Designing a minibinder against corrinoid adenosyltransferase MMAB

The target is corrinoid adenosyltransferase MMAB from Sauria, possibly a single domain of it: VPPSRPGSLYSPERGPRSSRSPRIYTRTGDEGFSSTFTGERRPKGDRVFEALGTTDELSSAIGLACELSSEKGHVFVEQLHKVQCMLQDVGSNIATPLSSAREAHLKRTSFSEEPVLELEKWIDRYSEQLPPLRAFILPSGGKSSAALHFSRAVCRRAERCVVPLVQAGEADPNVAKYLNRLSDYLFVLARYAALKEGKEEKIYTKPEP

The starting binder has 64 residues: SSEQLREIREEFAELRQNFFEQLMRLLEGDDEESERLIEWLMYEMAEMERYFEFRMRRAQEQQQ

In silico complex, binder last:
């Protein structure tokens, strides 16, 4: 008989189960599965959960950009907070796969085109204040600008995660359109932040030997 | 406006020219750094094409 393992039976306390509703990250998540809003369990590697994770990461990146921008008194911080709210709606749509959704869930999680149009108006206003973009710029221009460039990169990845869901009819096309336009907004805003702080935007030039 | 659309087209044309100039310089290199920078530049150019297409569309809509 193999020897018994060391006799510690203590484990860190796991929270008691007090009331039940599906969560994105339940105990079954430790076994490689999570639940969608409709109660459908899927592997964690599933495109839905990857898109949710990336959307959450995007909101976190924007949160950092908000903090750094607030330190500089930038007027656009309120707009970034609204974007974070819209990203919750993006997540709700992604978490409600159209193929498995009940009609009531679809009503609560639908995503309209109006937020996309709002981003377009914001882009127009900041673009009018920017000098022409005549060369490729590096992510730079102060902490606020750099964080906005980082958020843009995360947004591009989130879009790449969501597009397959839209193509499969599992998410609203307006979600992908929103992420697409959001990356443009973050780019324009990164340039605007650098301009307002009087910071230089570094231009890509191949280093000389 | 018509002036805005023209300015956006000129801006994009200048950026595209810069892209080709930087691409030609990088193609003269044959090290790993140059290869990675080419990938980056190609990706950024594709993103800028999409962005300027949007900008031009918005300017065209504002002419109506």
């Amino acid at each position: 008989v193999p020897p018994s393992r060391p006799g510690s039976l203590y484990s860190p306390e796991r929270g008691p189960r007090s009331s039940r509703s599906p969560r994105i990250y339940t105990r079954t998540g430790d076994e490689g599965f999570s639940s969608t809003f409709t109660g459908e369990r899927r592997p964690k590697g599933d495109r839905v959960f990857e898109a949710l994770g990336t959307t959450d990461e995007l909101s976190s990146a924007i949160g950092l950009a908000c903090e750094l921008s607030s330190e500089k008194g930038h007027v656009f911080v309120e707009q970034l907070h609204k974007v974070q709210c819209m990203l919750q709606d993006v997540g709700s749509n992604i978490a409600t796969p159209l193929s498995s959704a009940r009609e009531a869930h679809l009503k609560r999680t639908s995503f309209s085109e109006e937020p996309v149009l709002e981003l377009e108006k914001w882009i127009d206003r900041y673009s009018e204040q920017l000098p022409p973009l005549r060369a490729f710029i590096l992510p730079s221009g102060g902490k606020s600008s750099a964080a906005l460039h980082f958020s843009r990169a995360v947004c591009r990845r989130a879009e790449r995660c969501v597009v397959p869901l839209v193509q499969a009819g599992e998410a609203d096309p307006n979600v992908a359109k929103y992420l697409n336009r959001l990356s443009d907004y973050l780019f324009v805003l990164a340039r605007y932040a650098a301009l307002k702080e009087g910071k230089e935007e570094k231009i890509y030039t191949k280093p000389e030997p | 406006s018509s002036e805005q659309l023209r300015e956006i087209r000129e801006e994009f044309a200048e950026l595209r020219q810069n892209f080709f100039e930087q691409l030609m310089r990088l193609l003269e290199g044959d090290d790993e750094e140059s290869e990675r920078l080419i990938e980056w530049l190609m990706y950024e150019m594709a993103e800028m094409e999409r962005y300027f297409e949007f900008r031009m569309r918005r300017a065209q809509e504002q002419q109506q």

Every structure and every change in binding described here comes from computation, not from measurement.

1. How does the binder with Y43→D compare with the starting design, our first reference? It probably outperforms it. Y43, on the binder's second helix, rests against the target's R156 and hydrogen-bonds to its R160, whereas aspartate only grazes R156. Direct contacts do not explain the gain, though a negative charge may suit the neighbourhood of these arginines. The substitution is kept, and this mutant becomes the reference.

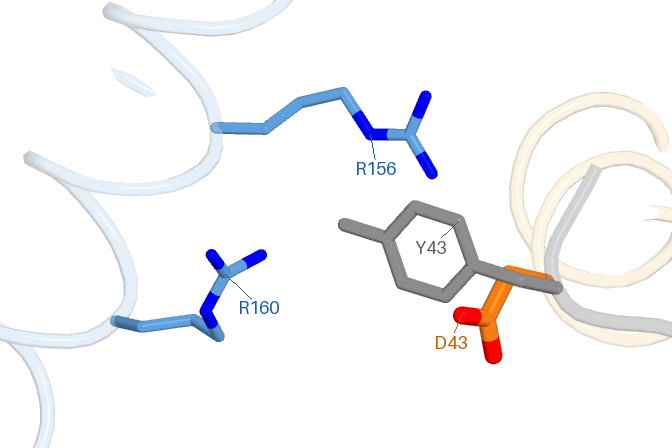
Y43→D is shown with the old side chain in gray, the new one in orange, and target residues R156 and R160 in blue. These views use one predicted model apiece and draw its polar contacts as dashes; the discussion ignores those that don't recur across predictions.

2. How would you describe the impact of W40→Y on binding? Negative, most likely. Tryptophan at this second-helix position lies against the target's L138 and Y204, while tyrosine gives up both and merely brushes its I137. The binder's Q62 also loses a hydrogen bond to the target's D124. A single ring seems too small to span this hydrophobic patch, and W40 stays.

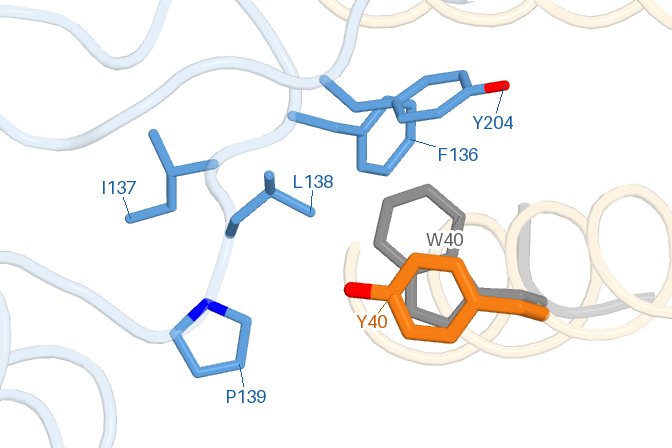
W40→Y is shown with target residues I137, L138 and Y204.

3. Is it true that W40→D would impair recognition of the target? Yes, recognition is predicted to suffer. Aspartate makes no lasting contact where tryptophan meets the target's L138 and Y204. The binder's L41 and M48 pick up contacts with the target's Y204 and F136, respectively, but these apparently cannot replace a broad hydrophobic ring. The reference is unchanged.

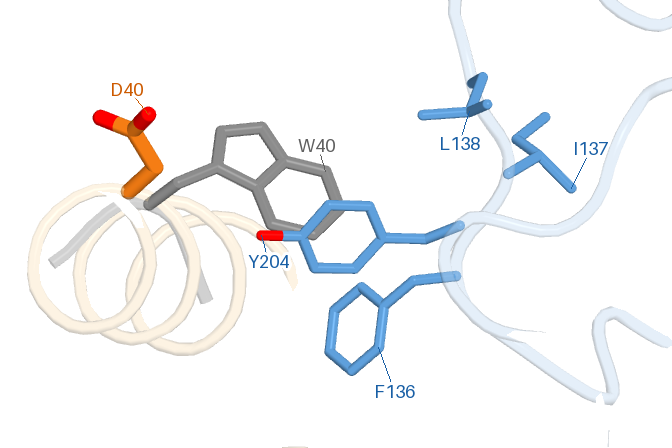
W40→D appears beside target residues F136, I137, L138 and Y204.

4. What happens to affinity when L15→V is introduced into the binder? Predicted affinity falls. From the first helix, leucine reaches the target's loop residues L133, A135 and F136, and the shorter valine misses A135. The binder's N18 gains a hydrogen bond to the backbone of the target's F136, which binder M48 now touches too. Even so, leucine's reach appears to be worth more, and it is retained.

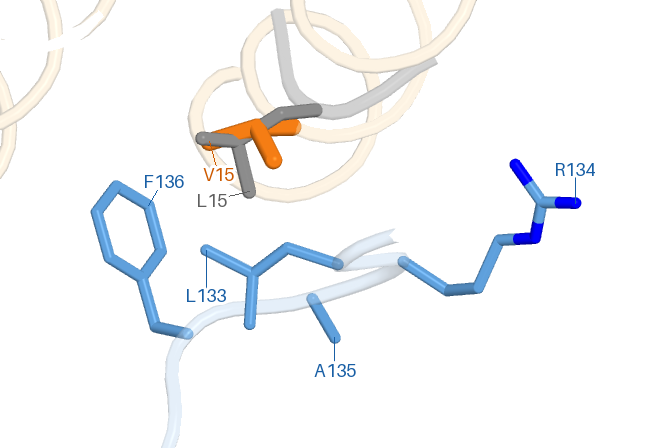
L15→V is drawn with target residues L133, R134, A135 and F136.

5. How does the E47→V mutant fare against the reference? It probably underperforms by a wide margin. E47, on the binder's second helix, both touches the target's R156 and forms a salt bridge with it. Valine still touches but has no charge, which suggests that the ion pair is what counts. Farther along, the binder's R58 loses its packing against the target's E120, and binder Q62 its hydrogen bond to target D124. Glutamate stays.

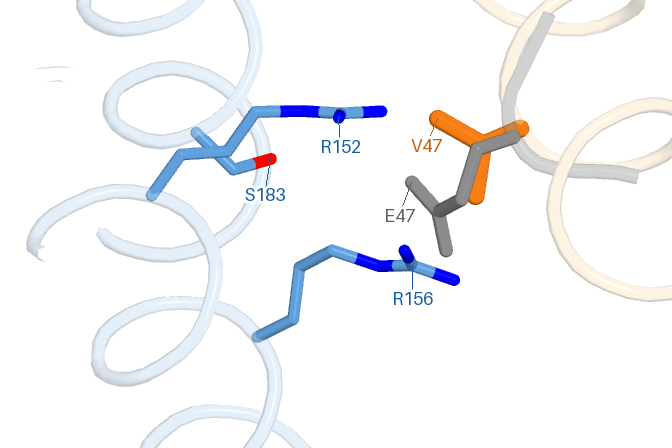
E47→V is shown with target residues R152, R156 and S183.

6. What impact would you expect M48→V to have on binding? A negative one, most likely. This second-helix methionine contacts the target's F187, while valine meets its L133 and F136 instead. The binder's R58 and Q62 lose the same contacts as in the previous mutant. A long, flexible side chain may fit better here than a short, branched one that is also less comfortable in a helix. The substitution is dropped.

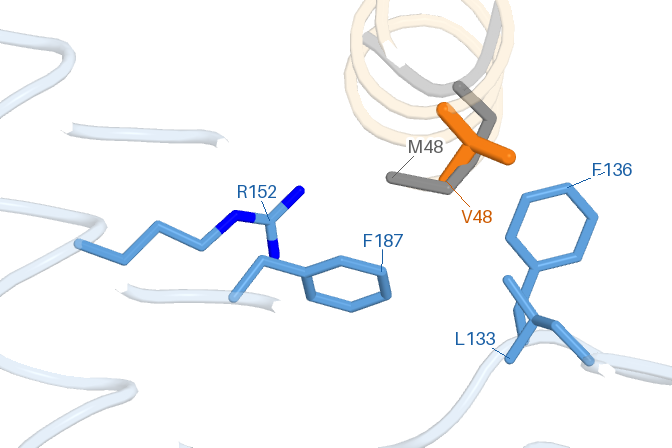
M48→V appears among target residues L133, F136, R152 and F187.

7. Would R58→A impair recognition of the target? Yes, and severely, according to the prediction. Near the end of the binder's second helix, R58 lies against the target's E120 and D124 and forms salt bridges with both. Alanine holds on to neither. The binder's R57 also loses its bridge to target E120, and binder Q62 its bond to target D124, so R58 may anchor this whole end of the helix. It remains in place.

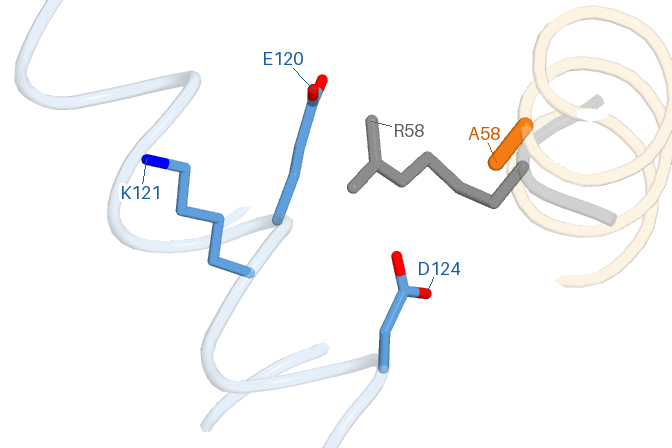
R58→A is drawn with target residues E120, K121 and D124.

8. What becomes of affinity when the binder carries Y51→K? It is predicted to fall sharply. The tyrosine, on the second helix, sits against the target's D184 and V188. With lysine, the binder cannot be placed reliably on the target, so its new contacts are unknown. Lysine might look like a partner for that aspartate, but the ring it replaces may matter more. The reference keeps Y51.

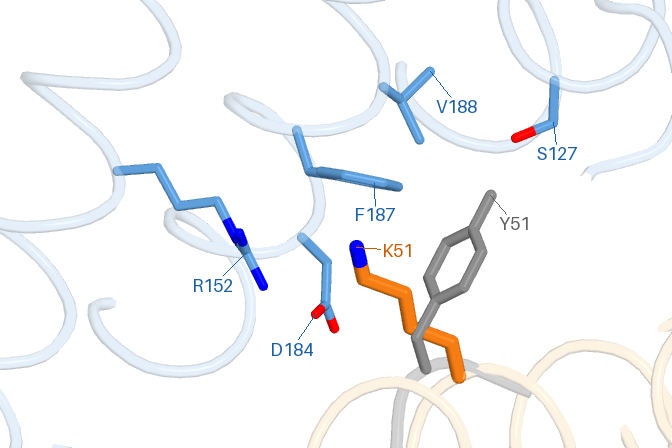
Y51→K is shown with target residues including D184, F187 and V188.

9. How does Y51→H measure up to the reference? It probably underperforms. Histidine stays against the target's D184 and adds a hydrogen bond to it, but no longer reaches target V188. Binder R58 also loses its packing on target E120, and binder Q62 its bond to target D124. The smaller, more polar ring seems to do only part of tyrosine's job, and it is not carried forward.

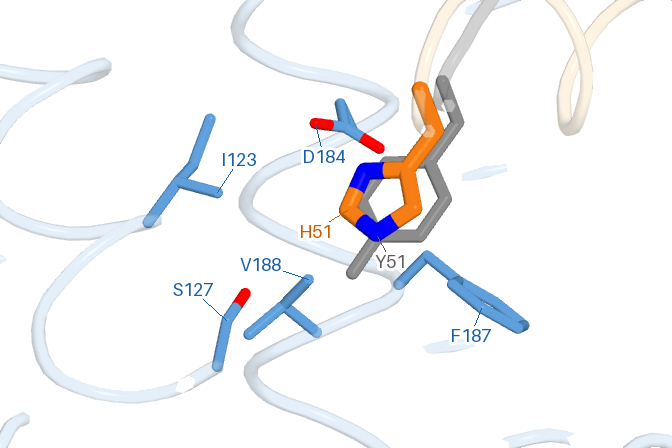
Y51→H appears with target residues including S127, D184 and V188.

10. How would you rate the effect of E44→D on binding? Strongly negative, most likely. From the second helix, glutamate touches the target's F136 and forms salt bridges with its R152 and R156. Aspartate, one carbon shorter, keeps the first two but loses R156. The binder's D43 bridges to that arginine instead and its N18 bonds to the backbone of target F136, while its L15 slips off target L133. Charge evidently needs sufficient reach here, and E44 stays.

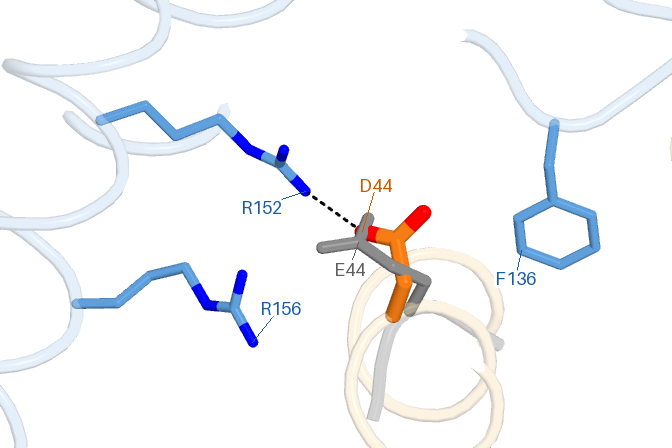
E44→D is drawn with target residues F136, R152 and R156.

11. Is it fair to say that N18→G would impair recognition? Yes, the computed loss is large. Asparagine on the first helix rests on the target's A135, whereas glycine keeps no stable contact. The binder's L37 settles against the target's Y204, without rescuing the mutant. Both the missing side chain and glycine's tendency to loosen helices could contribute. The reference stands.

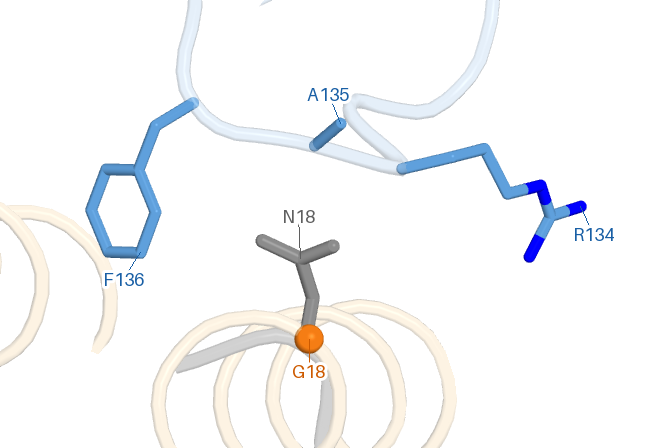
N18→G is shown with target residues R134, A135 and F136.

12. What happens to affinity with R58→S? It is expected to fall. Serine hydrogen-bonds to the target's D124 but cannot reproduce arginine's salt bridges to that residue and E120. The binder's R57 and Q62 again lose their links to this acidic pair. The remaining hydrogen bond may explain why the setback is milder than with alanine, but arginine is retained.

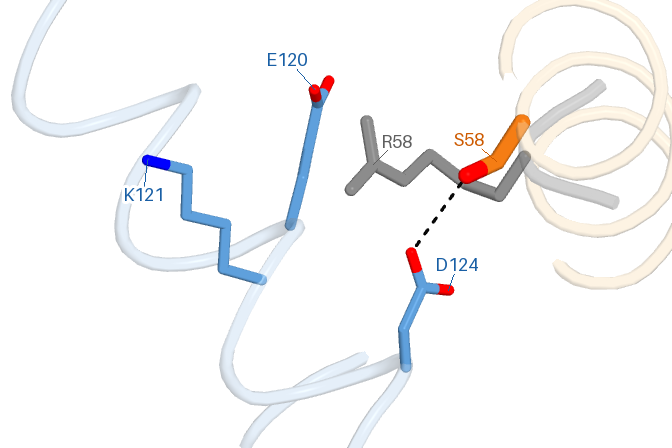
R58→S appears beside target residues E120, K121 and D124.

13. Where does the L15→N mutant stand relative to the reference? Probably far below it. Leucine nestles against the target's L133, A135 and F136, while asparagine only skims that loop. The binder's F52 gains a contact with target L133, but its W40 loses one with target L138. Together with the valine result, this suggests that position 15 needs nonpolar character even more than length. Leucine stays.

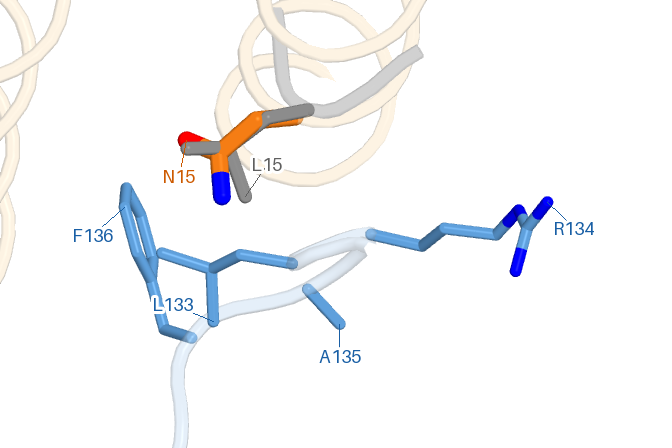
L15→N is drawn with target residues L133, R134, A135 and F136.

14. How would you describe the effect of Y51→W on binding? Negative, in all likelihood. Tryptophan preserves tyrosine's contacts with the target's D184 and V188 and adds its I123, yet the binder's L15 loses hold of the target's L133. The local contacts do not account for the decline, although the larger ring may shift the binder enough to disturb its other helix. Tyrosine is kept.

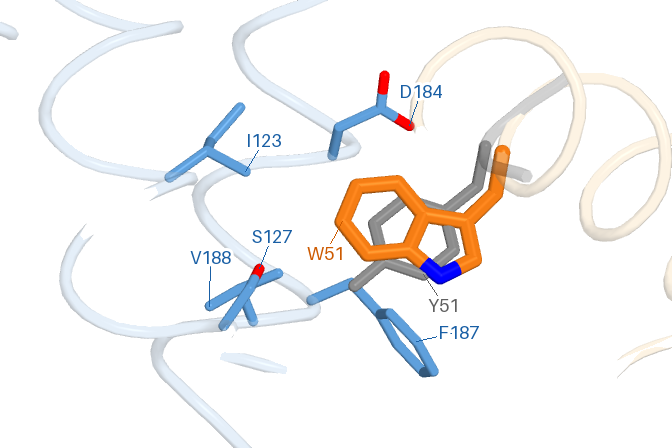
Y51→W is shown with target residues including I123, D184 and V188.

15. Is it true that L37→E would impair recognition of the target? No, recognition is predicted to improve. Leucine, early in the second helix, hardly reaches the target's Y204. Glutamate hydrogen-bonds to that tyrosine and forms a salt bridge with the target's K206. These new polar links plausibly outweigh a drawback elsewhere, where the binder's E47 comes close to the target's like-charged D184. This mutant, which also carries Y43→D, becomes the reference.

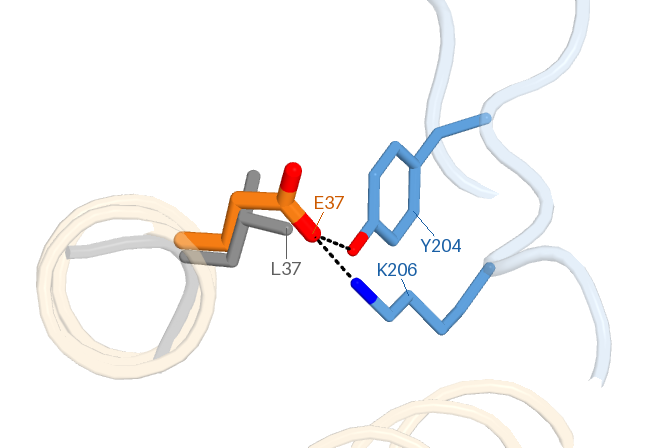
L37→E appears with target residues Y204 and K206.

16. What happens to affinity when N18→F is introduced? Modelled affinity falls. Phenylalanine keeps asparagine's contact with the target's A135 and extends to its F136, which the binder's M48 now touches as well. Binder E47 is no longer close to target D184, but binder Y51 loses a hydrogen bond to target S127. That loss may contribute, though the mostly favorable-looking changes offer no clear explanation. N18 is retained.

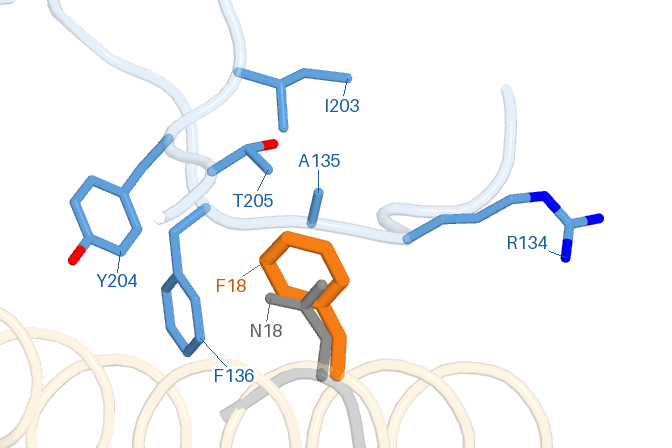
N18→F is drawn with target residues including A135, F136 and Y204.

The best design overall carries Y43→D and L37→E, has a confidently modelled interface, and is predicted to bind far better than the starting binder: SSEQLREIREEFAELRQNFFEQLMRLLEGDDEESEREIEWLMDEMAEMERYFEFRMRRAQEQQQ

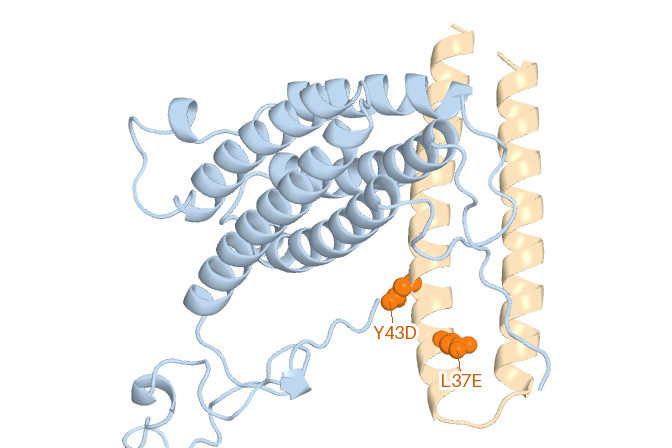
The whole final complex is shown with the target in pale blue, the binder in pale orange, and the side chains changed by Y43→D and L37→E as orange spheres.

What, then, does this target want from a binder? The predictions favor a hydrophobic centre with well-placed charges around it. In the centre, binder L15 covers the target's L133, A135 and F136, and binder F19, L41 and M45 also gather on F136. The target's L138 and Y204 are best served by tryptophan at binder position 40, its F187 by methionine at 48, and its D184 and V188 by tyrosine at 51. At binder position 18, asparagine is favored over both glycine and phenylalanine.

Around that centre, the predictions favor glutamates at binder positions 44 and 47, facing the basic patch formed by the target's R152 and R156, with aspartate nearby at 43. They also favor glutamate at binder position 37 for the target's Y204 and K206, and arginine at 58 for its acidic E120 and D124.

The changes to avoid most, judging by the predicted losses, are removing the charge at binder position 47 or 58, shortening the acid at 44, making 15 polar, and placing glycine at 18 or lysine at 51. Smaller side chains at 15, 40, 48 and 51 are disfavored too. Extra bulk is no sure remedy, since larger side chains at 18 and 51 touch more of the target and still lower the predicted affinity.